# Designing a minibinder against CbpM

## The starting design

The target is the chaperone modulatory protein CbpM from Gammaproteobacteria, and the binder is an 89-residue miniprotein. All structures and binding effects described here are computed, and none has been measured.

Target sequence: MSAITVNTFDFDELCNHAGVTADIVVTIVEHGILAPSGREPRQWRFDVSAVLVVKRVVRLRRDLDLDWQGAALALELLDENQRLRAENAYLRRRLERFIDG

Starting binder: SPPTAKQLLDQLDDNAALTMGLIIWSHLKKDPGLKVPKAEFDAAKKAIKDAANSVKEVLETSPLTGAERARLERLKEDLQSKARFLEAQ

This is the structural model for those sequences.
Amino acid sequence: MSAITVNTFDFDELCNHAGVTADIVVTIVEHGILAPSGREPRQWRFDVSAVLVVKRVVRLRRDLDLDWQGAALALELLDENQRLRAENAYLRRRLERFIDG
Amino acid sequence: SPPTAKQLLDQLDDNAALTMGLIIWSHLKKDPGLKVPKAEFDAAKKAIKDAANSVKEVLETSPLTGAERARLERLKEDLQSKARFLEAQ
Repeated sequence: MSAITVNTFDFDELCNHAGVTADIVVTIVEHGILAPSGREPRQWRFDVSAVLVVKRVVRLRRDLDLDWQGAALALELLDENQRLRAENAYLRRRLERFIDG
Repeated sequence: SPPTAKQLLDQLDDNAALTMGLIIWSHLKKDPGLKVPKAEFDAAKKAIKDAANSVKEVLETSPLTGAERARLERLKEDLQSKARFLEAQ
């Protein structure tokens, strides 16, 4: 049986899945928030992670009344914070293993 | 305390399983003959049903404005309809 997954999609599909206009997606790519493959919007391919990024950056911009550069920075800082928290938890679990009797 | 309408909507926006489930629903709606692997199809059904139940729980437990209630009722009905479509496949 041949199974087809819908793991990637084009520019129009991203707009539809994320509930945003084409202008917003173009702006998000121009600010480096997304880095799709391809030279022109018609060639861009996206996956589910792109949908989540678009929804999140749009929400950050709206909720915090930021411009696009501010929303991009906020997203980057939140991602870095999450990464640091995960590393801290990992290191603490390793240290607790050696300390706990 | 129960989540606010905004907290619920933000949680649903961040939910990867729901997002993929809605993508799968959208493709099957457009092309009902599309073959989707069973595990992905089952995950889509579950994610949409779980989201509908989360909306239903907030409608039952959280203090809501009239506008918030109307929005969440429409969302619940939309998710339930999509789940029924997938069940019929």

The binder's helix 1 faces a charged patch on CbpM. Binder Asp10, Asp13 and Asp14 form salt bridges with target Arg59, while binder Lys6 pairs with target Asp63, close to the like charge of target Arg62.

Helix 2 makes mostly nonpolar contacts. Binder Thr19 rests on target Val48, Val51 and Leu52, binder Met20 on target Val48, and binder Ile23 on target Phe9 and His17. Binder His27 touches target Val6 and hydrogen-bonds to target Glu13. In the following loop, binder Leu34 and Pro37 meet target Ile4 and Ala3, respectively.

Each candidate carries one binder mutation and is compared with the incumbent, the best design so far.

## Helix 1 and the charged patch

What does Asp13Asn do in helix 1?

It is predicted to impair binding severely. Binder Asp13 lies against target Lys55 and forms a salt bridge with target Arg59, whereas the Asn candidate cannot be placed reliably on CbpM. Asn is similar in shape but neutral, which suggests that the charge matters. The starting design remains the incumbent.

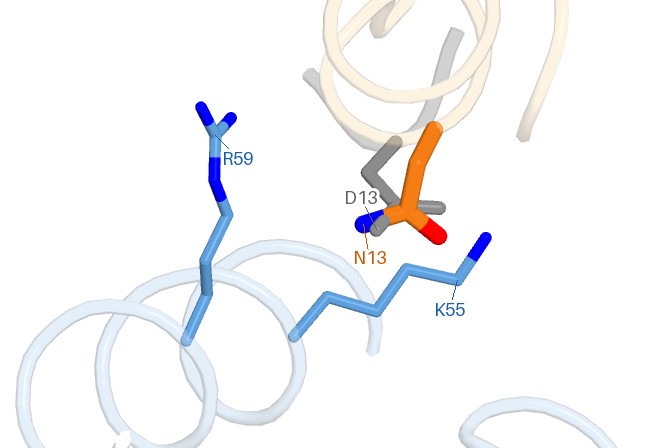
Asp13Asn beside target Lys55 and Arg59, with the old side chain in gray, the new one in orange and target residues in blue. These views use one predicted model apiece and draw its polar contacts as dashes; the description keeps to bonds found in a majority of the models.

How does Asp13Gln fare at the same position?

This candidate is a far poorer predicted binder, again with no dependable bound arrangement. Gln reaches farther than Asn but also lacks a negative charge. Both results fit a need for an acid beside target Lys55 and Arg59.

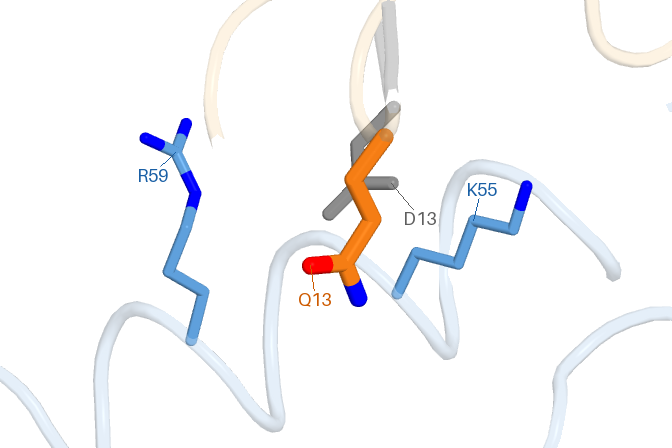
Asp13Gln with target Lys55 and Arg59.

What happens with Asp14Glu, one residue along?

The modelled interface deteriorates sharply. Glu keeps Asp's salt bridge to target Arg59 and adds packing against it, while binder Asp13 gains a salt bridge to target Lys55. However, binder Lys6 loses target Asp63, and binder Thr19 loses target Val48. The longer acid may satisfy its own partner at the cost of shifting the rest of the binder.

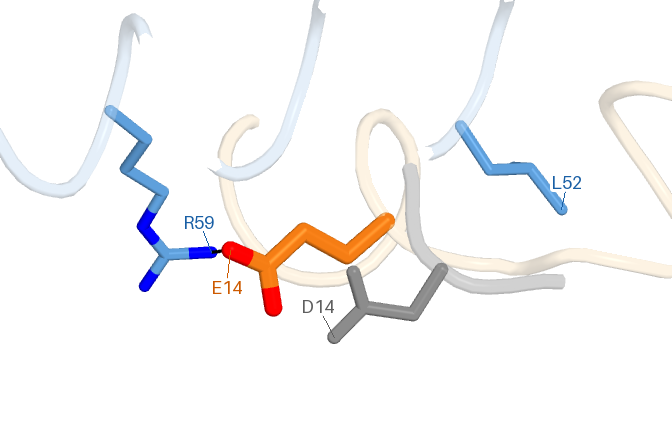
Asp14Glu with target Leu52 and Arg59.

What is the effect of Lys6Arg, near the start of helix 1?

It underperforms badly in silico. Like Lys, Arg pairs with target Asp63 and sits near the positive charge of target Arg62. Farther away, binder Thr19 again loses its packing on target Val48. The local contacts do not explain so large a drop.

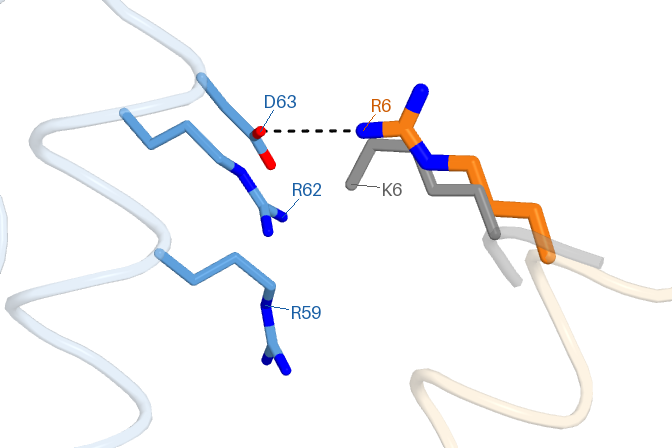
Lys6Arg with target Arg59, Arg62 and Asp63.

## Across helices 1 and 2 and the loop

How does Lys30Tyr in helix 2 compare with the incumbent?

It is expected to hurt considerably. Binder Lys30 has no persistent contact with CbpM, yet the Tyr candidate has no convincing docked position. Losing a positive charge in the vicinity of target Glu13 might contribute, as might the bulky ring, but no lost contact accounts for the result.

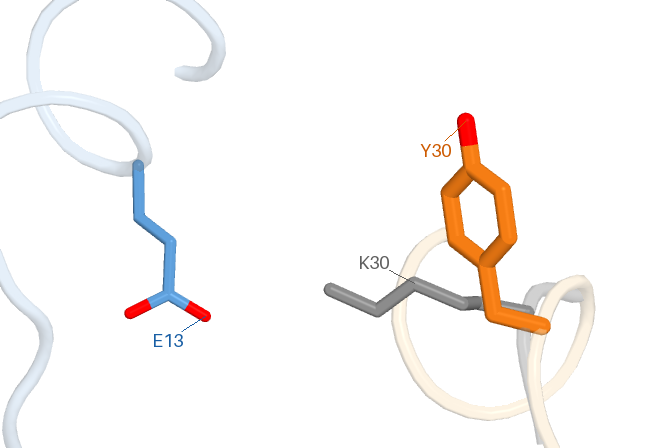
Lys30Tyr, laid onto the incumbent's pose, with target Glu13.

What follows from Asp10Trp in helix 1?

Predicted binding is much poorer. Binder Asp10 packs against target Arg59 and pairs with its charge, although it also lies near the acidic target Asp63. With Trp, the binder's placement becomes uncertain. A large neutral ring probably cannot replace the salt bridge and may crowd the patch.

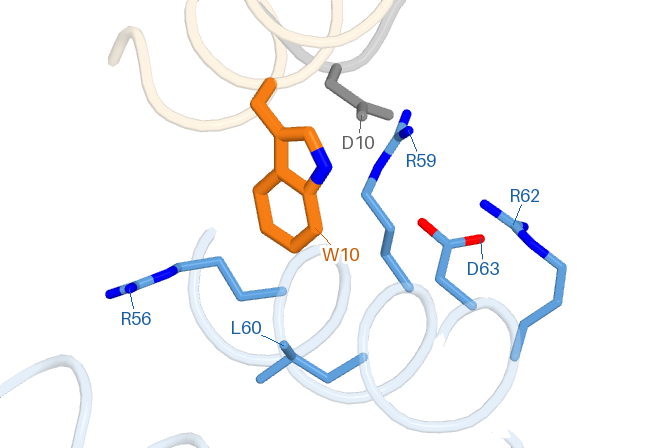
Asp10Trp with target Arg56, Arg59, Leu60, Arg62 and Asp63.

What does Lys35Phe do in the loop after helix 2?

The modelled interface deteriorates greatly. Binder Lys35 only brushes target Ser2, Ala3 and Ile4, and Phe brushes Ile4 alone. Binder Pro37 also loses target Ala3, and binder Thr19 loses target Val48. The ring gains no real packing and may disturb how the binder sits.

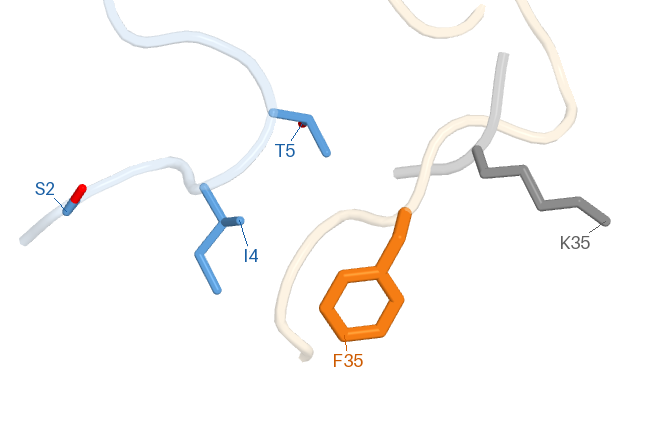
Lys35Phe with target Ser2, Ile4 and Thr5.

How does Asp14Pro in helix 1 perform?

This candidate is a much poorer predicted binder. The salt bridge from binder Asp14 to target Arg59 is no longer possible, and no trustworthy complex emerges. Proline also lacks the backbone NH that helices use for hydrogen bonding. Together with the Glu result, this suggests that position 14 depends on both charge and geometry.

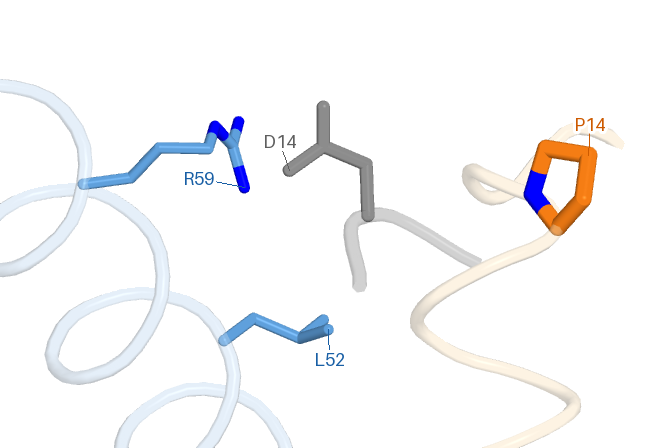
Asp14Pro, laid onto the incumbent's pose, with target Leu52 and Arg59.

What is the outcome of Lys6Ile in helix 1?

It is predicted to impair binding. Ile gives up the salt bridge to target Asp63 and finds no lasting contact of its own. Yet Arg keeps that bridge and fares worse still, so charge cannot be the whole explanation. The slender, flexible shape of Lys may also matter. The incumbent is still the starting design.

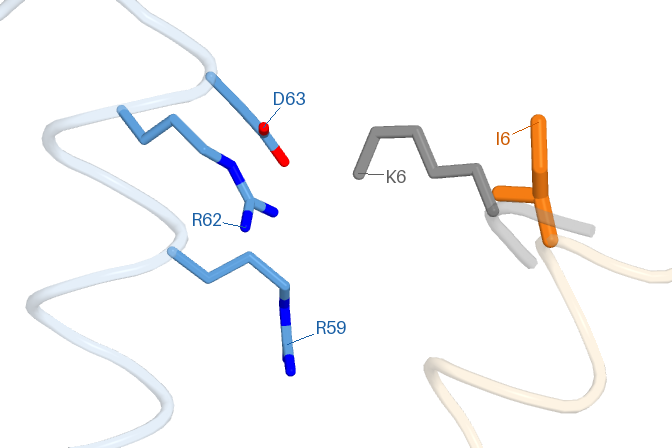
Lys6Ile with target Arg59, Arg62 and Asp63.

## Helix 2 and the adjoining loop

What does Met20Gln do in helix 2?

It outperforms the incumbent in silico. Met packs against target Val48, whereas Gln hydrogen-bonds to target Asn7, and binder Pro37 loses its contact with target Ala3. An amide of roughly Met's length may suit this border between nonpolar and polar surface. Met20Gln is carried forward, and this candidate becomes the incumbent.

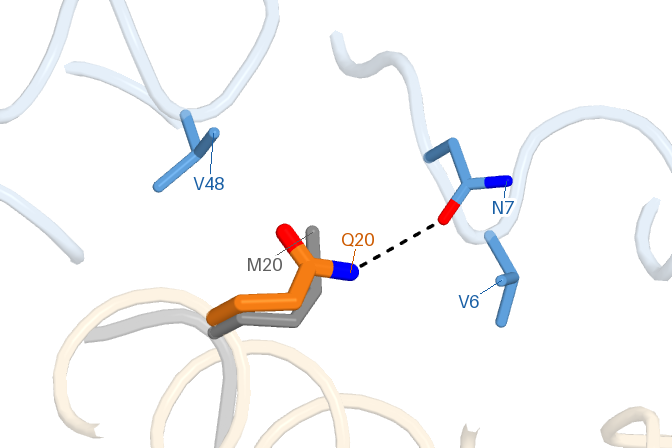
Met20Gln with target Val6, Asn7 and Val48.

How does His27Leu, farther along helix 2, fare?

It is expected to hurt. In the incumbent, binder His27 packs on target Val6, and Leu does the same. Elsewhere, binder Gln20 loses its hydrogen bond to target Asn7, and binder Ile23 loses a contact it now has with target Val48. A purely nonpolar side chain may be a poor match so close to target Glu13.

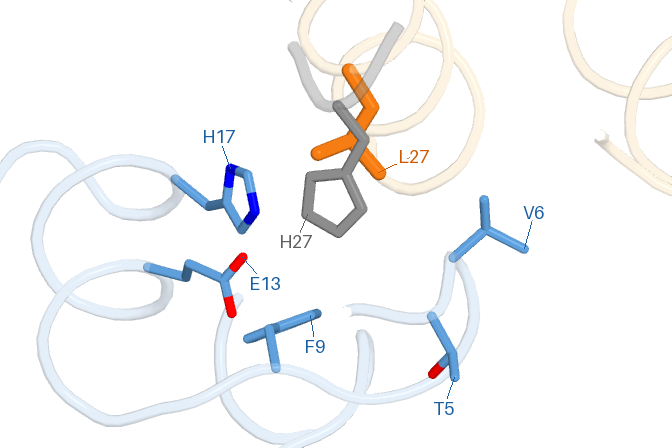
His27Leu with target Thr5, Val6, Phe9, Glu13 and His17.

What happens with Ala16Gly in helix 2?

The candidate is a far poorer predicted binder. Binder Ala16 only grazes target Val48 and Leu52, but with Gly the binder finds no well-defined position. Such light contacts hardly explain the loss. Glycine's flexibility may destabilize the helix that presents binder Thr19 and Ile23.

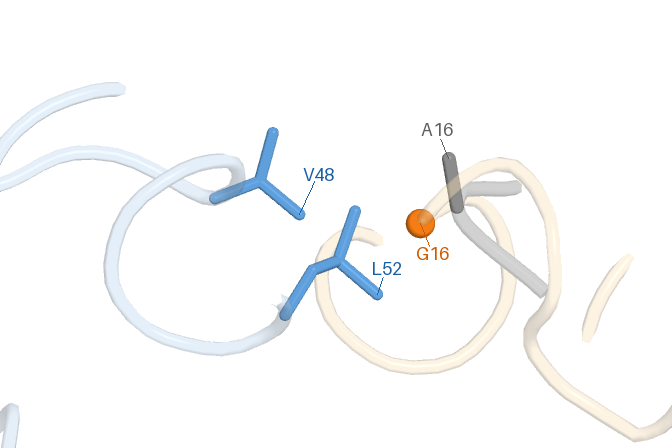
Ala16Gly, laid onto the incumbent's pose, with target Val48 and Leu52.

What is the effect of Lys35Arg in the loop?

Predicted binding is essentially unchanged, and the incumbent stays. Lys lightly touches target Ala3, while Arg lightly touches target Ser2, so neither seems to contribute much. Binder Gln20 loses its hydrogen bond to target Asn7 at no evident cost, which cautions against crediting that bond alone for the gain from Met20Gln.

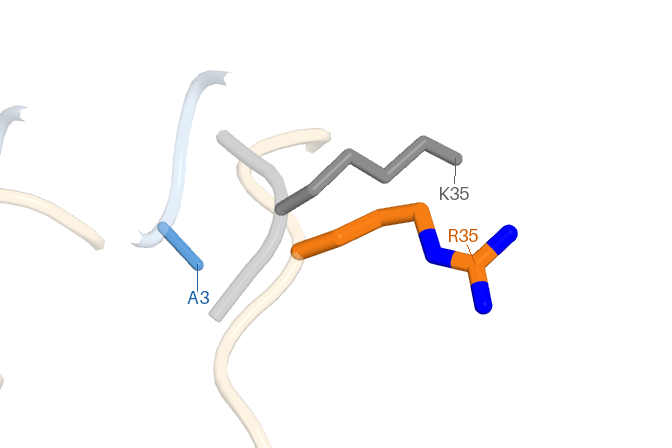
Lys35Arg with target Ala3.

How does His27Lys in helix 2 compare?

The modelled interface improves. Lys preserves the packing of His against target Val6 and adds both a hydrogen bond to the backbone of target Thr8 and a salt bridge to target Glu13. Its hydrocarbon stem can lie on a nonpolar residue while its charged tip reaches polar partners, which plausibly explains the contrast with Leu. His27Lys joins Met20Gln in the new incumbent.

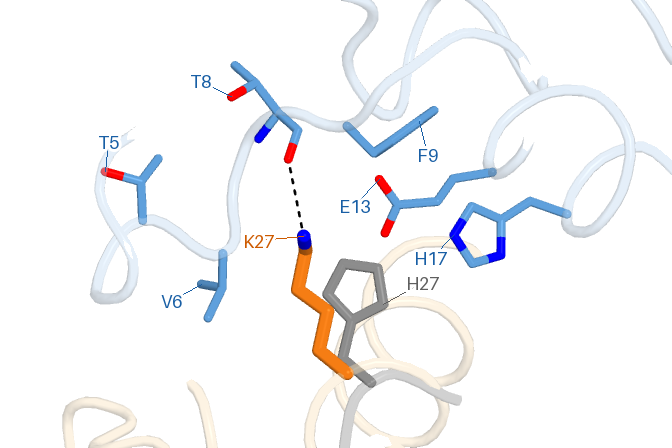
His27Lys with target Thr5, Val6, Thr8, Phe9, Glu13 and His17.

What does Lys35Ile do in the loop?

It makes no clear difference in silico and is not kept. Binder Lys35 now has no regular partner. Ile skims target Met1 and Val6, and neighboring binder Val36 gains packing on Val6. Position 35 appears not to need a charge, though the drop with Phe in the starting design warns against assuming that anything fits.

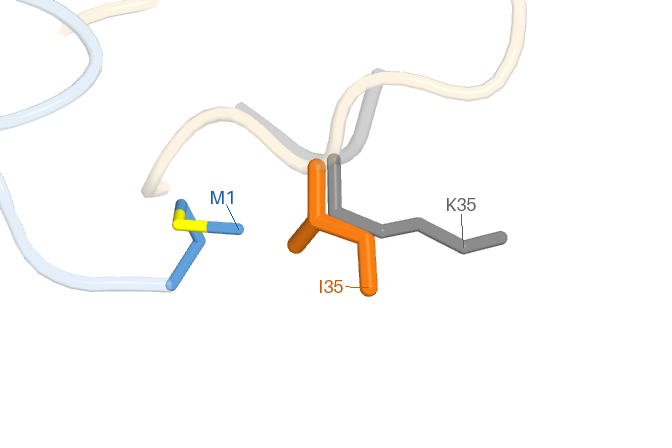
Lys35Ile with target Met1.

## Helices 2 and 3

How does Glu40Met in helix 3 perform?

The candidate is about level with the incumbent as a predicted binder and does not replace it. Glu makes glancing contact with target Val6 and Asn7, while Met packs on Val6. Binder Lys27 already covers part of that valine, so further nonpolar contact may add little.

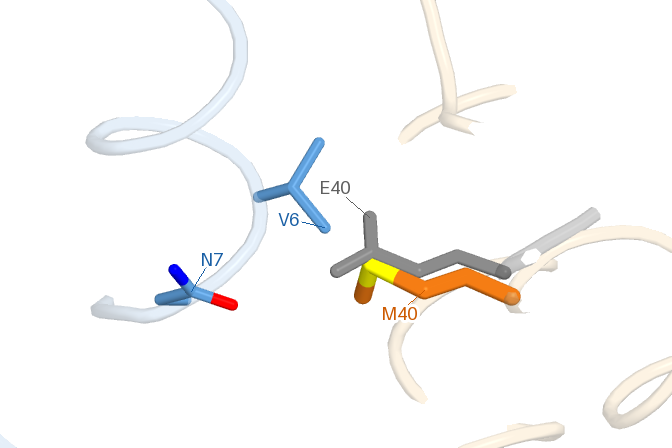
Glu40Met with target Val6 and Asn7.

What follows from Ile23Val in helix 2?

The modelled interface holds about steady, and the incumbent is retained. Ile packs on target Phe9, His17 and Val48, while the shorter Val reaches only the first two. Meanwhile, binder Gln20 picks up target Val48, and binder Lys30 forms a salt bridge with target Glu13. These gains may offset the smaller side chain.

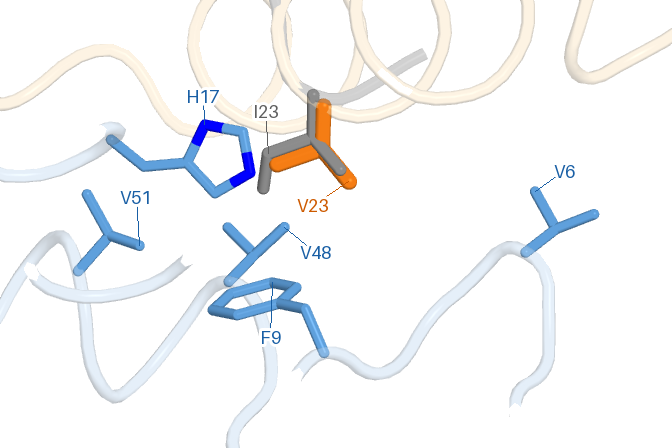
Ile23Val with target Val6, Phe9, His17, Val48 and Val51.

## What CbpM wants from a binder

The best design overall carries Met20Gln and His27Lys. It is a far better predicted binder than the starting design, and its interface is modelled with confidence.

Final binder: SPPTAKQLLDQLDDNAALTQGLIIWSKLKKDPGLKVPKAEFDAAKKAIKDAANSVKEVLETSPLTGAERARLERLKEDLQSKARFLEAQ

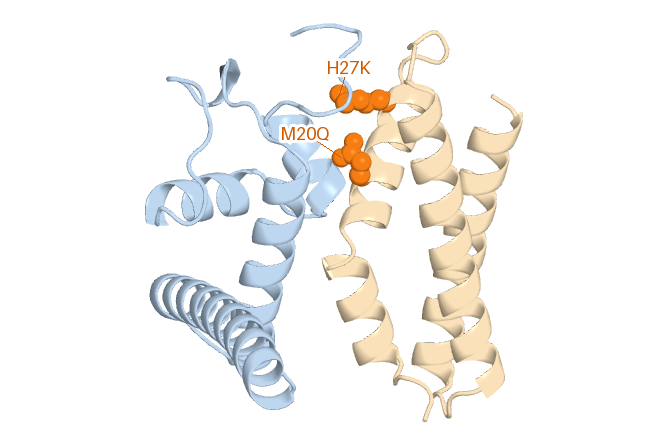
The final complex, with the target in pale blue, the binder in pale orange and the side chains that differ from the start as orange spheres.

On helix 1, the predictions favor short acids facing the target's basic patch. In the final model, binder Asp10 and Asp14 pair with target Arg59, and binder Asp13 pairs with target Lys55. Binder position 6, opposite target Asp63, does better with Lys than with Arg or Ile.

On helix 2, they favor compact side chains against the nonpolar surface. Binder Thr19 covers target Val48, Val51 and Leu52, while Ile or Val at binder position 23 covers target Phe9 and His17. Gln is preferred to Met at binder position 20, although its bond to target Asn7 does not persist in the final model. Binder position 27 favors Lys, which reaches target Val6, the Thr8 backbone and Glu13 together. Binder Ile24 and Leu34 also pack on target Val6, and extra contact there from binder positions 36 or 40 brings no predicted gain.

The predictions argue against neutralizing the helix 1 acids, lengthening binder Asp14, or putting Pro at binder position 14, Gly at 16 or Leu at 27. They also disfavor the aromatic residues tried at binder positions 10, 30 and 35. Even a conservative mutation that keeps its own salt bridge can weaken predicted binding, so each change needs to be judged across the whole interface.